Mutating an antibody Fv against archaeal RNA polymerase subunit H

The target is subunit H of the archaeal DNA-directed RNA polymerase. The site spans a helical face, a stretch of tyrosine-rich strand and the adjoining loops.

Target sequence: MPDGGKIDVSLNNLVPKHEVISKSEEDKLLEAIGIRKQQLPKLKVTDPQCKLLGAKIGDVVKISRTDMGPNYYYRRVVK

Starting Fv: VH: EVQLQQSGPELVKPGASVKISCKASGYTFTNNAINWVKQSHGKSLEWIGNINPMRGNTSYNQKFKGKATLTVDKSSTTAYMELRSLTSEDSAVYYCTRLNAELIGMDYWGQGTTLTVSS VL: DIVMTQSHKFMSTSVGDRVSITCKASQDVSNYLAWYQQKPGQSPKLLIYSASNRFTGVPDRFTGSGSGTDFTFTISSVQAEDLAVYYCQQLYGLPLTFGGGTKLEIK

Structure prediction before any mutation:
């Protein structure tokens, strides 16, 4: 039986790689950029990448795109 | 289009105070911190501090603590930096800049405000 | 404070040459590093963020690489309009700090 029962979108180079950052990395990031987590751009918890990662509301996700060169974006998971 | 428009050049005497303004437009003002940077003649860029426009809370480079005071007015989407007890060492170009929280970089800069402290 | 060192204050080059500018951090800053261009009489402009990502509208001749403590900014084929001072900046920890700048002169 296939594990998980769905396509692993994190392996497809047409879809940006996503990862949940640790709480300590999140704290350091927010201090350096001078804002609260609630001010970050939003990512819906229903997004396929959130489901794949098991990301929960309140997590911060780092988005990496390798197909167009390295690009890093940070988003806060919301309902 | 994102713009940061700073107040004009200042010529002041030692011991005075000055308040430099930075009017933001073209984006949601409360989404990103406003940072202030000093550039002295013949010297590199120095980070002074930042302010979170949503809450008004600040962080300062220890070097500028007691020298600079950062504030915002959300209704006019304007950030301010007051420099007190001015000396000739405060003569510089001062920039406000937006730190883009999504990208983690200072993506838009004001045009700079030249401060000259002369006796 | 995290000290950012650009070992070359000046570099001279010709149109069409490849040039690399280095930046060294006094401690690990991960990839929280940006590169700025400041042309004479202008404000700094963001070129590279997160060590290697080009900002919107930046030509692809400008690239960044490195992580941790050692970073490189490269112009693959220098143009006349690239006359500027180039600064690195760490955004890993407060106070945020800039390198001393590298002035690129074009023959």
């Amino acid at each position: 039986m296939p594990d998980g029962g769905k396509i692993d979108v994190s392996l497809n180079n047409l879809v940006p790689k996503h990862e949940v950052i640790s709480k300590s990395e999140e704290d350091k990031l927010l201090e350096a950029i001078g804002i609260r987590k609630q001010q970050l751009p939003k990512l819906k918890v229903t997004d396929p990448q959130c489901k794949l990662l098991g990301a929960k509301i309140g997590d911060v996700v780092k988005i990496s795109r390798t197909d167009m060169g390295p690009n890093y974006y940070y988003r806060r998971v919301v309902k | 289009e994102v713009q940061l428009q700073q107040s004009g050049p200042e010529l002041v005497k030692p011991g005075a105070s000055v308040k430099i303004s930075c009017k933001a437009s073209g984006y949601t003002f409360t989404n990103n911190a406003i940072n202030w940077v000093k550039q002295s003649h013949g010297k590199s860029l120095e980070w002074i501090g930042n302010i979170n426009p949503m809450r008004g809370n600040t962080s300062y480079n220890q070097k500028f603590k007691g020298k600079a005071t950062l504030t915002v007015d959300k209704s006019s989407t304007t950030a301010y930096m007051e420099l007190r007890s001015l000396t000739s060492e405060d003569s510089a170009v001062y920039y406000c800049t937006r730190l883009n929280a999504e990208l983690i970089g200072m993506d838009y800069w004001g045009q700079g405000t030249t401060l000259t402290v002369s006796s | 404070d995290i000290v950012m060192t650009q070992s070359h204050k000046f570099m001279s080059t010709s149109v069409g040459d490849r040039v690399s500018i280095t930046c060294k951090a006094s401690q690990d800053v991960s990839n929280y590093l940006a590169w700025y261009q400041q042309k004479p009489g202008q404000s700094p402009k963001l070129l590279i963020y997160s060590a290697s990502n080009r900002f919107t509208g930046v030509p692809d001749r400008f690239t960044g690489s490195g992580s941790g403590t050692d970073f490189t900014f490269t112009i693959s084929s220098v143009q006349a309009e690239d006359l500027a001072v180039y600064y690195c900046q760490q955004l890993y920890g407060l106070p945020l700090t800039f390198g001393g700048g590298t002035k690129l002169e074009i023959k």

All structures and binding changes here are a computational model's predictions, not observations. Binder residues are prefixed H: (heavy) or L: (light), target residues have no prefix, and numbering is sequential along each chain rather than by an antibody scheme. The parent sequence means the best design up to that point.

Design 1. Predicted binding by the L:S52V variant resembled that of the parent sequence, here the starting Fv. The CDR-L2 serine had only grazed P70, and valine made no lasting target contact. Elsewhere, H:E102 lost its backbone hydrogen bond to Y74, apparently at little cost. The parent stayed.

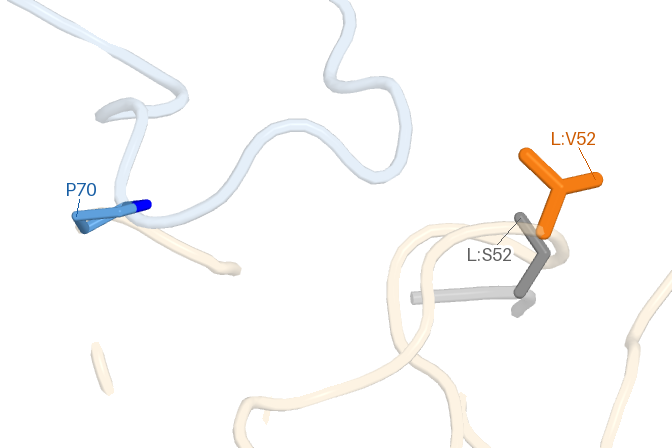
L:S52V beside P70, with the old side chain gray, the new one orange and target residues blue. Only one of the repeated predictions is pictured each time, with dashes for its possible hydrogen bonds; the discussion ignores those that don't recur across predictions.

Design 2. With L:L96T, binding was expected to decrease sharply, and the model could not place the Fv reliably. This CDR-L3 leucine had only brushed A32, so target contacts don't explain the drop. The position usually lies between the variable domains, where a smaller, polar residue might support the loops less well.

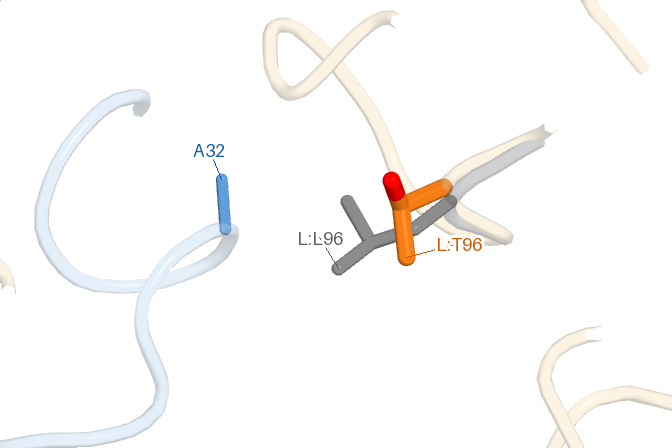
L:L96T near A32, overlaid on the earlier design's pose.

Design 3. Binding-wise, H:A33L + L:S50G + L:Y92N was predicted to be badly impaired, with no dependable docking. In the parent, H:A33 sat against G34, L:S50 against Y72 and L:Y92 against K28. Leucine may have crowded the first contact while the smaller residues thinned the others, but the effects could not be separated.

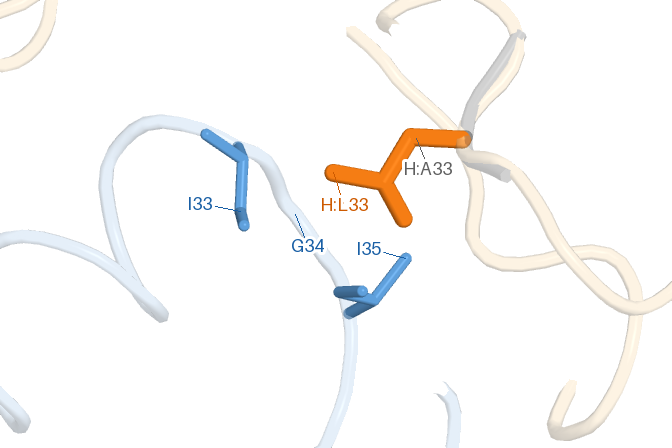
H:A33L with I33, G34 and I35, overlaid on the earlier design's pose.

Design 4. Predicted affinity after L:N31H + L:N53G + L:L91I improved. In CDR-L1, asparagine had barely reached K62 and Y72, whereas histidine rested on Y72 and hydrogen-bonded to Y74. A polar ring plausibly suits these tyrosines by offering both flat surface and a hydrogen-bonding partner. Glycine gave up the bonds from L:N53 to the P70 and N71 backbone, and L:I91 only skimmed A32 and I33. L:Y32 also settled against Y74, while H:A101 left I35. No mutation could take sole credit, and all three entered the parent.

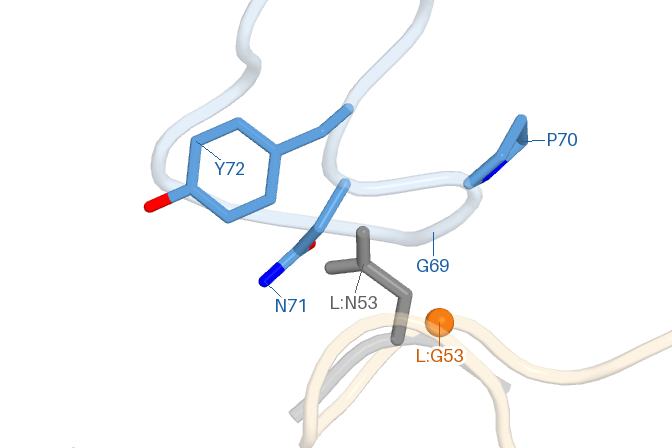
L:N53G beside G69, P70, N71 and Y72.

Design 5. Modelled binding by H:M54E was about level with the parent's. Like methionine, the CDR-H2 glutamate lay against Q39, and it added a salt bridge to R36. Exposed ion pairs often barely repay the water they displace, which may be why nothing was gained. It was not kept.

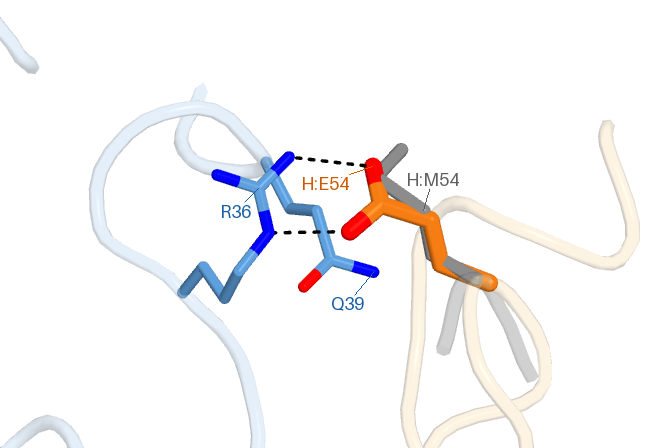
H:M54E with R36 and Q39.

Design 6. H:N32S + H:A33L + L:R54L was expected to reduce binding greatly, and its placement was uncertain. H:N32 had just touched I35, and L:R54 had no stable target contact. H:A33L had now appeared in two heavy losses, suggesting little room against G34, though it was never tried alone.

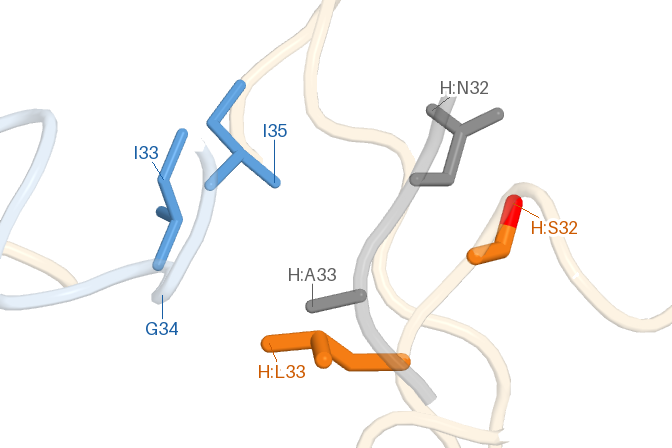
H:A33L + H:N32S near I33, G34 and I35.

Design 7. The H:N52Y + L:H31N + L:G53N variant was severely impaired in predicted binding, and no trustworthy complex emerged. It removed the histidine that engaged Y72 and Y74, and replaced the CDR-H2 asparagine that hydrogen-bonded to Q39. Both light-chain mutations restored residues of the starting Fv, so the bulky tyrosine was the likelier problem, though that is an inference.

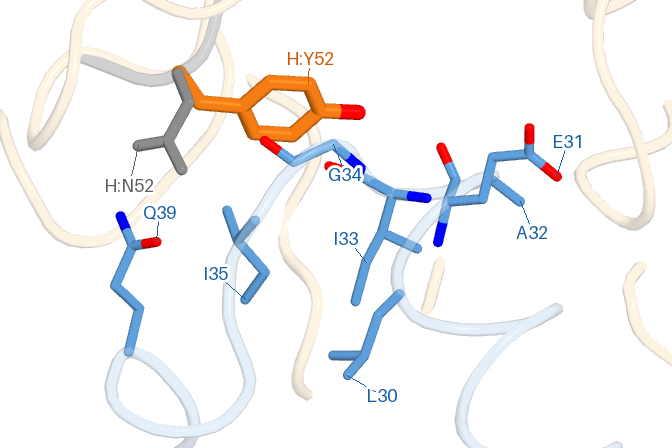
H:N52Y with L30 through I35 and Q39, overlaid on the earlier design's pose.

Design 8. After H:L103F, computed affinity was essentially unchanged. Leucine and phenylalanine both leaned on Y73 from CDR-H3, so hydrophobic cover seemed sufficient, with no clear bonus for a ring. The parent kept its leucine.

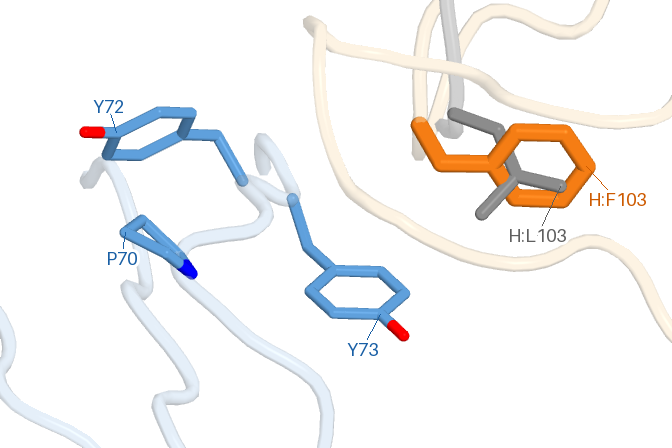
H:L103F among P70, Y72 and Y73.

Design 9. Predicted binding by L:Y49W + L:S52N + L:I91Y trailed the parent's. The framework tryptophan pressed on N71 and Y73, where tyrosine had only grazed N71 and Y72. L:N52 lay against G69 and P70, and L:Y91 remained marginal at A32. However, H:E102 and H:L103 both lost their packing with Y73. The larger light-chain residues may have gained contact at the expense of CDR-H3.

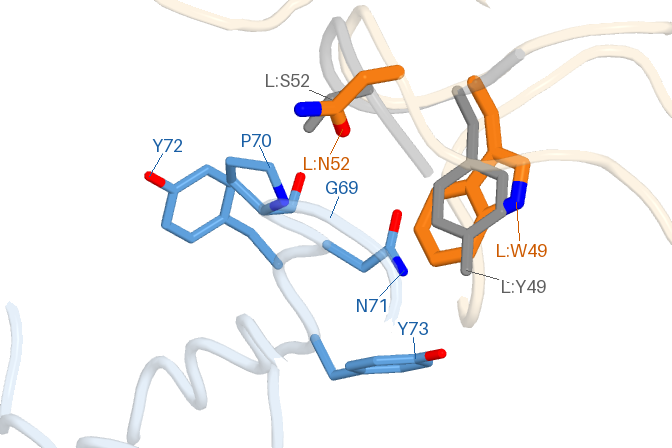
L:Y49W + L:S52N along G69 through Y73.

Design 10. With H:N50D + H:R55K + H:I104F, binding was expected to fall far below the parent's. Phenylalanine met the same L29, I33 and Y74 as isoleucine, and lysine still lay against R36. But H:L103 left Y73, and the hydrogen bonds from L:H31 to Y74 and L:Y32 to E25 disappeared. The ring may have wedged its neighbours away, or the new aspartate may have been unfavorable near E31.

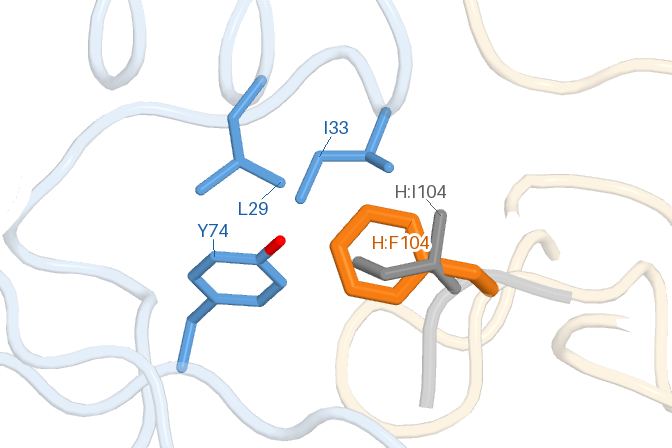
H:I104F against L29, I33 and Y74.

Design 11. Binding-wise, H:N32H + L:S52R + L:L94Y came out much worse in the model. L:R52 reached P70 and hydrogen-bonded to Y72, while L:Y94 kept leucine's contacts with E31 and A32 and added a bond to the E31 backbone. H:H32 still barely met I35, and H:A101 and L:I91 gained packing on I35 and A32, respectively. These added contacts don't explain the loss, and the parent stayed.

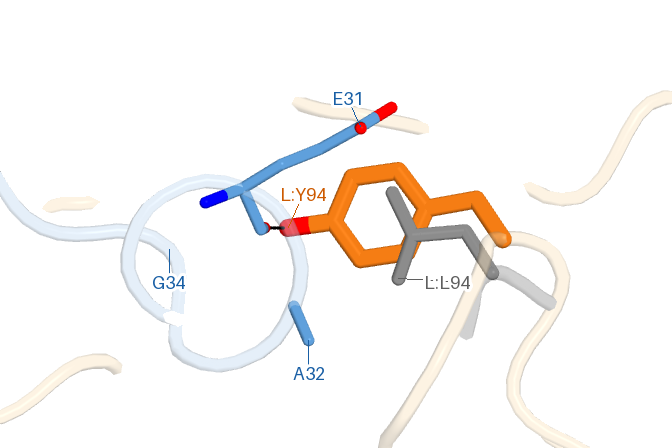
L:L94Y with E31, A32 and G34.

Design 12. Predicted affinity improved after H:L99Q. Glutamine lay against I33 just as leucine had, so the benefit may have come from resettling around CDR-H3. L:S50 gained a hydrogen bond to the Y72 backbone and L:I91 closed in on A32. Meanwhile, H:I104 left L29 and I33, and L:Y32 lost its hydrogen bond to Y74. This became the parent.

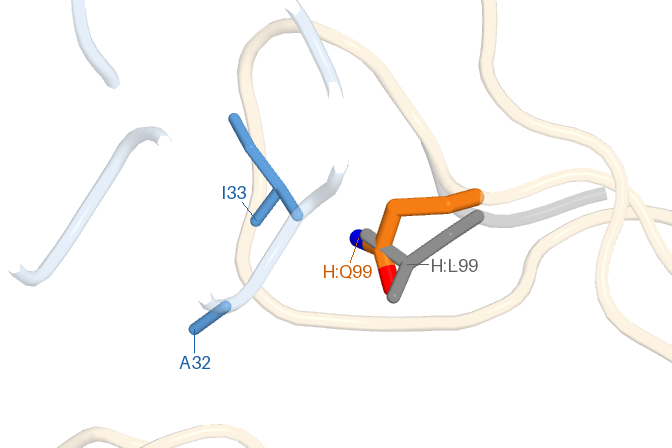
H:L99Q next to A32 and I33.

Design 13. Computed binding by H:T30E + H:N100R + H:L103R fell far short of the parent's, with no credible docked arrangement. H:T30 had made a backbone hydrogen bond to Q39, H:N100 had grazed I33, and H:L103 had covered Y73. Two long, charged arginines near this largely hydrophobic surface were plausibly costly, though H:T30E could also have contributed.

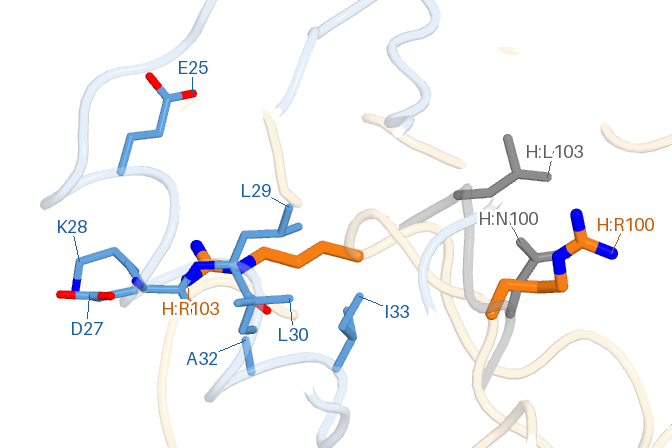
H:L103R + H:N100R with E25, D27 through L30, A32 and I33, overlaid on the earlier design's pose.

Design 14. With H:L103F + H:I104P + L:Y49I, binding was expected to increase. Proline kept the contact with Y74 and recovered L29 and I33, perhaps because its compact ring fitted there and stiffened the loop. H:F103 stayed on Y73, and L:I49 on N71. CDR-L2 also engaged more closely: L:S52 met P70, and L:G53 and L:R54 formed backbone-to-backbone hydrogen bonds with P70 and M68, respectively. The smaller L:I49 may have allowed that approach. Since H:L103F alone had been neutral in an earlier parent, the other two mutations were likelier contributors. All three were kept.

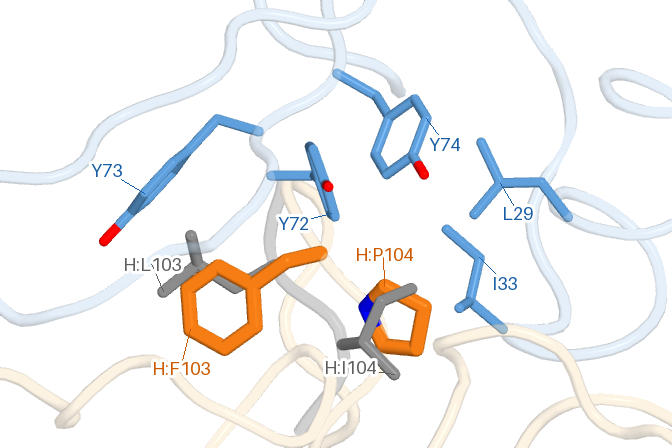
H:I104P + H:L103F with L29, I33 and Y72 through Y74.

Design 15. Predicted binding was greatly impaired by H:R55Q + H:E102F + L:T56W, and the model found no convincing placement. H:R55 had lain against R36 despite their like charges, and L:T56 had just brushed M68. H:E102 had contacted P41 and Y73, bonded to the Y74 backbone and formed a salt bridge with R75. Phenylalanine cannot make that ion pair, so it was the leading suspect, though not isolated.

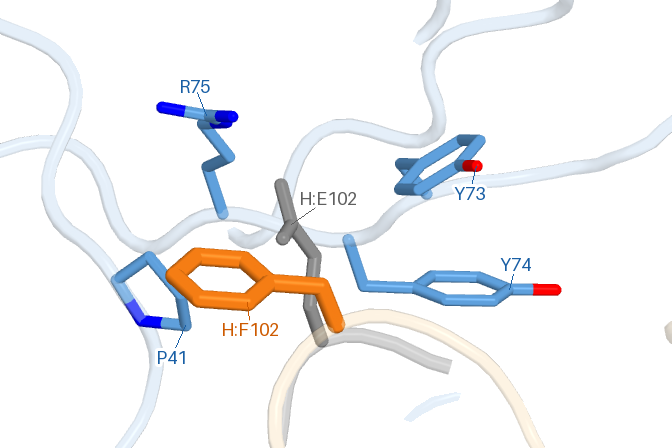
H:E102F with P41, Y73, Y74 and R75, overlaid on the earlier design's pose.

The best overall was design 14, carrying H:L99Q + H:L103F + H:I104P + L:N31H + L:Y49I + L:N53G + L:L91I. Its predicted binding was far better than the starting Fv's, and its interface was modelled with confidence.

Final Fv: VH: EVQLQQSGPELVKPGASVKISCKASGYTFTNNAINWVKQSHGKSLEWIGNINPMRGNTSYNQKFKGKATLTVDKSSTTAYMELRSLTSEDSAVYYCTRQNAEFPGMDYWGQGTTLTVSS VL: DIVMTQSHKFMSTSVGDRVSITCKASQDVSHYLAWYQQKPGQSPKLLIISASGRFTGVPDRFTGSGSGTDFTFTISSVQAEDLAVYYCQQIYGLPLTFGGGTKLEIK

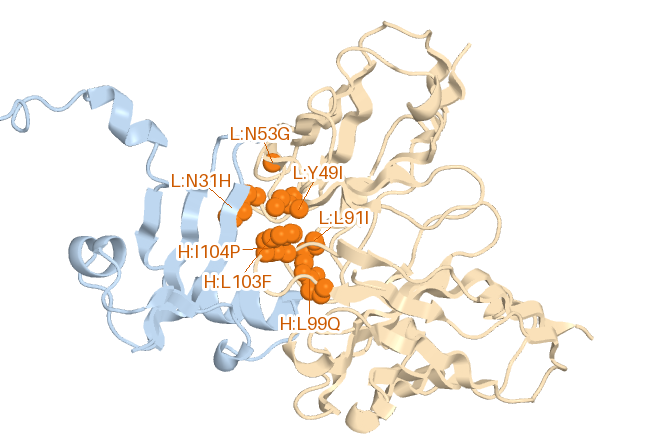
The final complex, with the target pale blue, the binder pale orange and side chains that differ from the start as orange spheres.

So what does this target want? The predictions favored a CDR-H3 with glutamine at H:99 against I33, glutamate at H:102 facing R75, leucine or phenylalanine at H:103 on Y73, and compact proline at H:104 among L29, I33 and Y74. On the light chain, they favored a polar ring at L:31 for Y72 and Y74, with L:Y32 bonding to E25. Modest side chains at L:49, L:50, L:52 and L:53 accompanied a close, backbone-bonded fit along M68 through Y72. At the helix and adjoining loop, the best design retained small H:A33 against G34, polar H:N52 bonding to Q39, L:Y92 on K28 and L:L94 on E31.

The clearest predicted change to avoid was L:L96T. Extra bulk at H:33, H:52, H:104 or L:49, arginines in CDR-H3 and loss of the H:102 acid also looked unfavorable, although that evidence came only from combined mutations.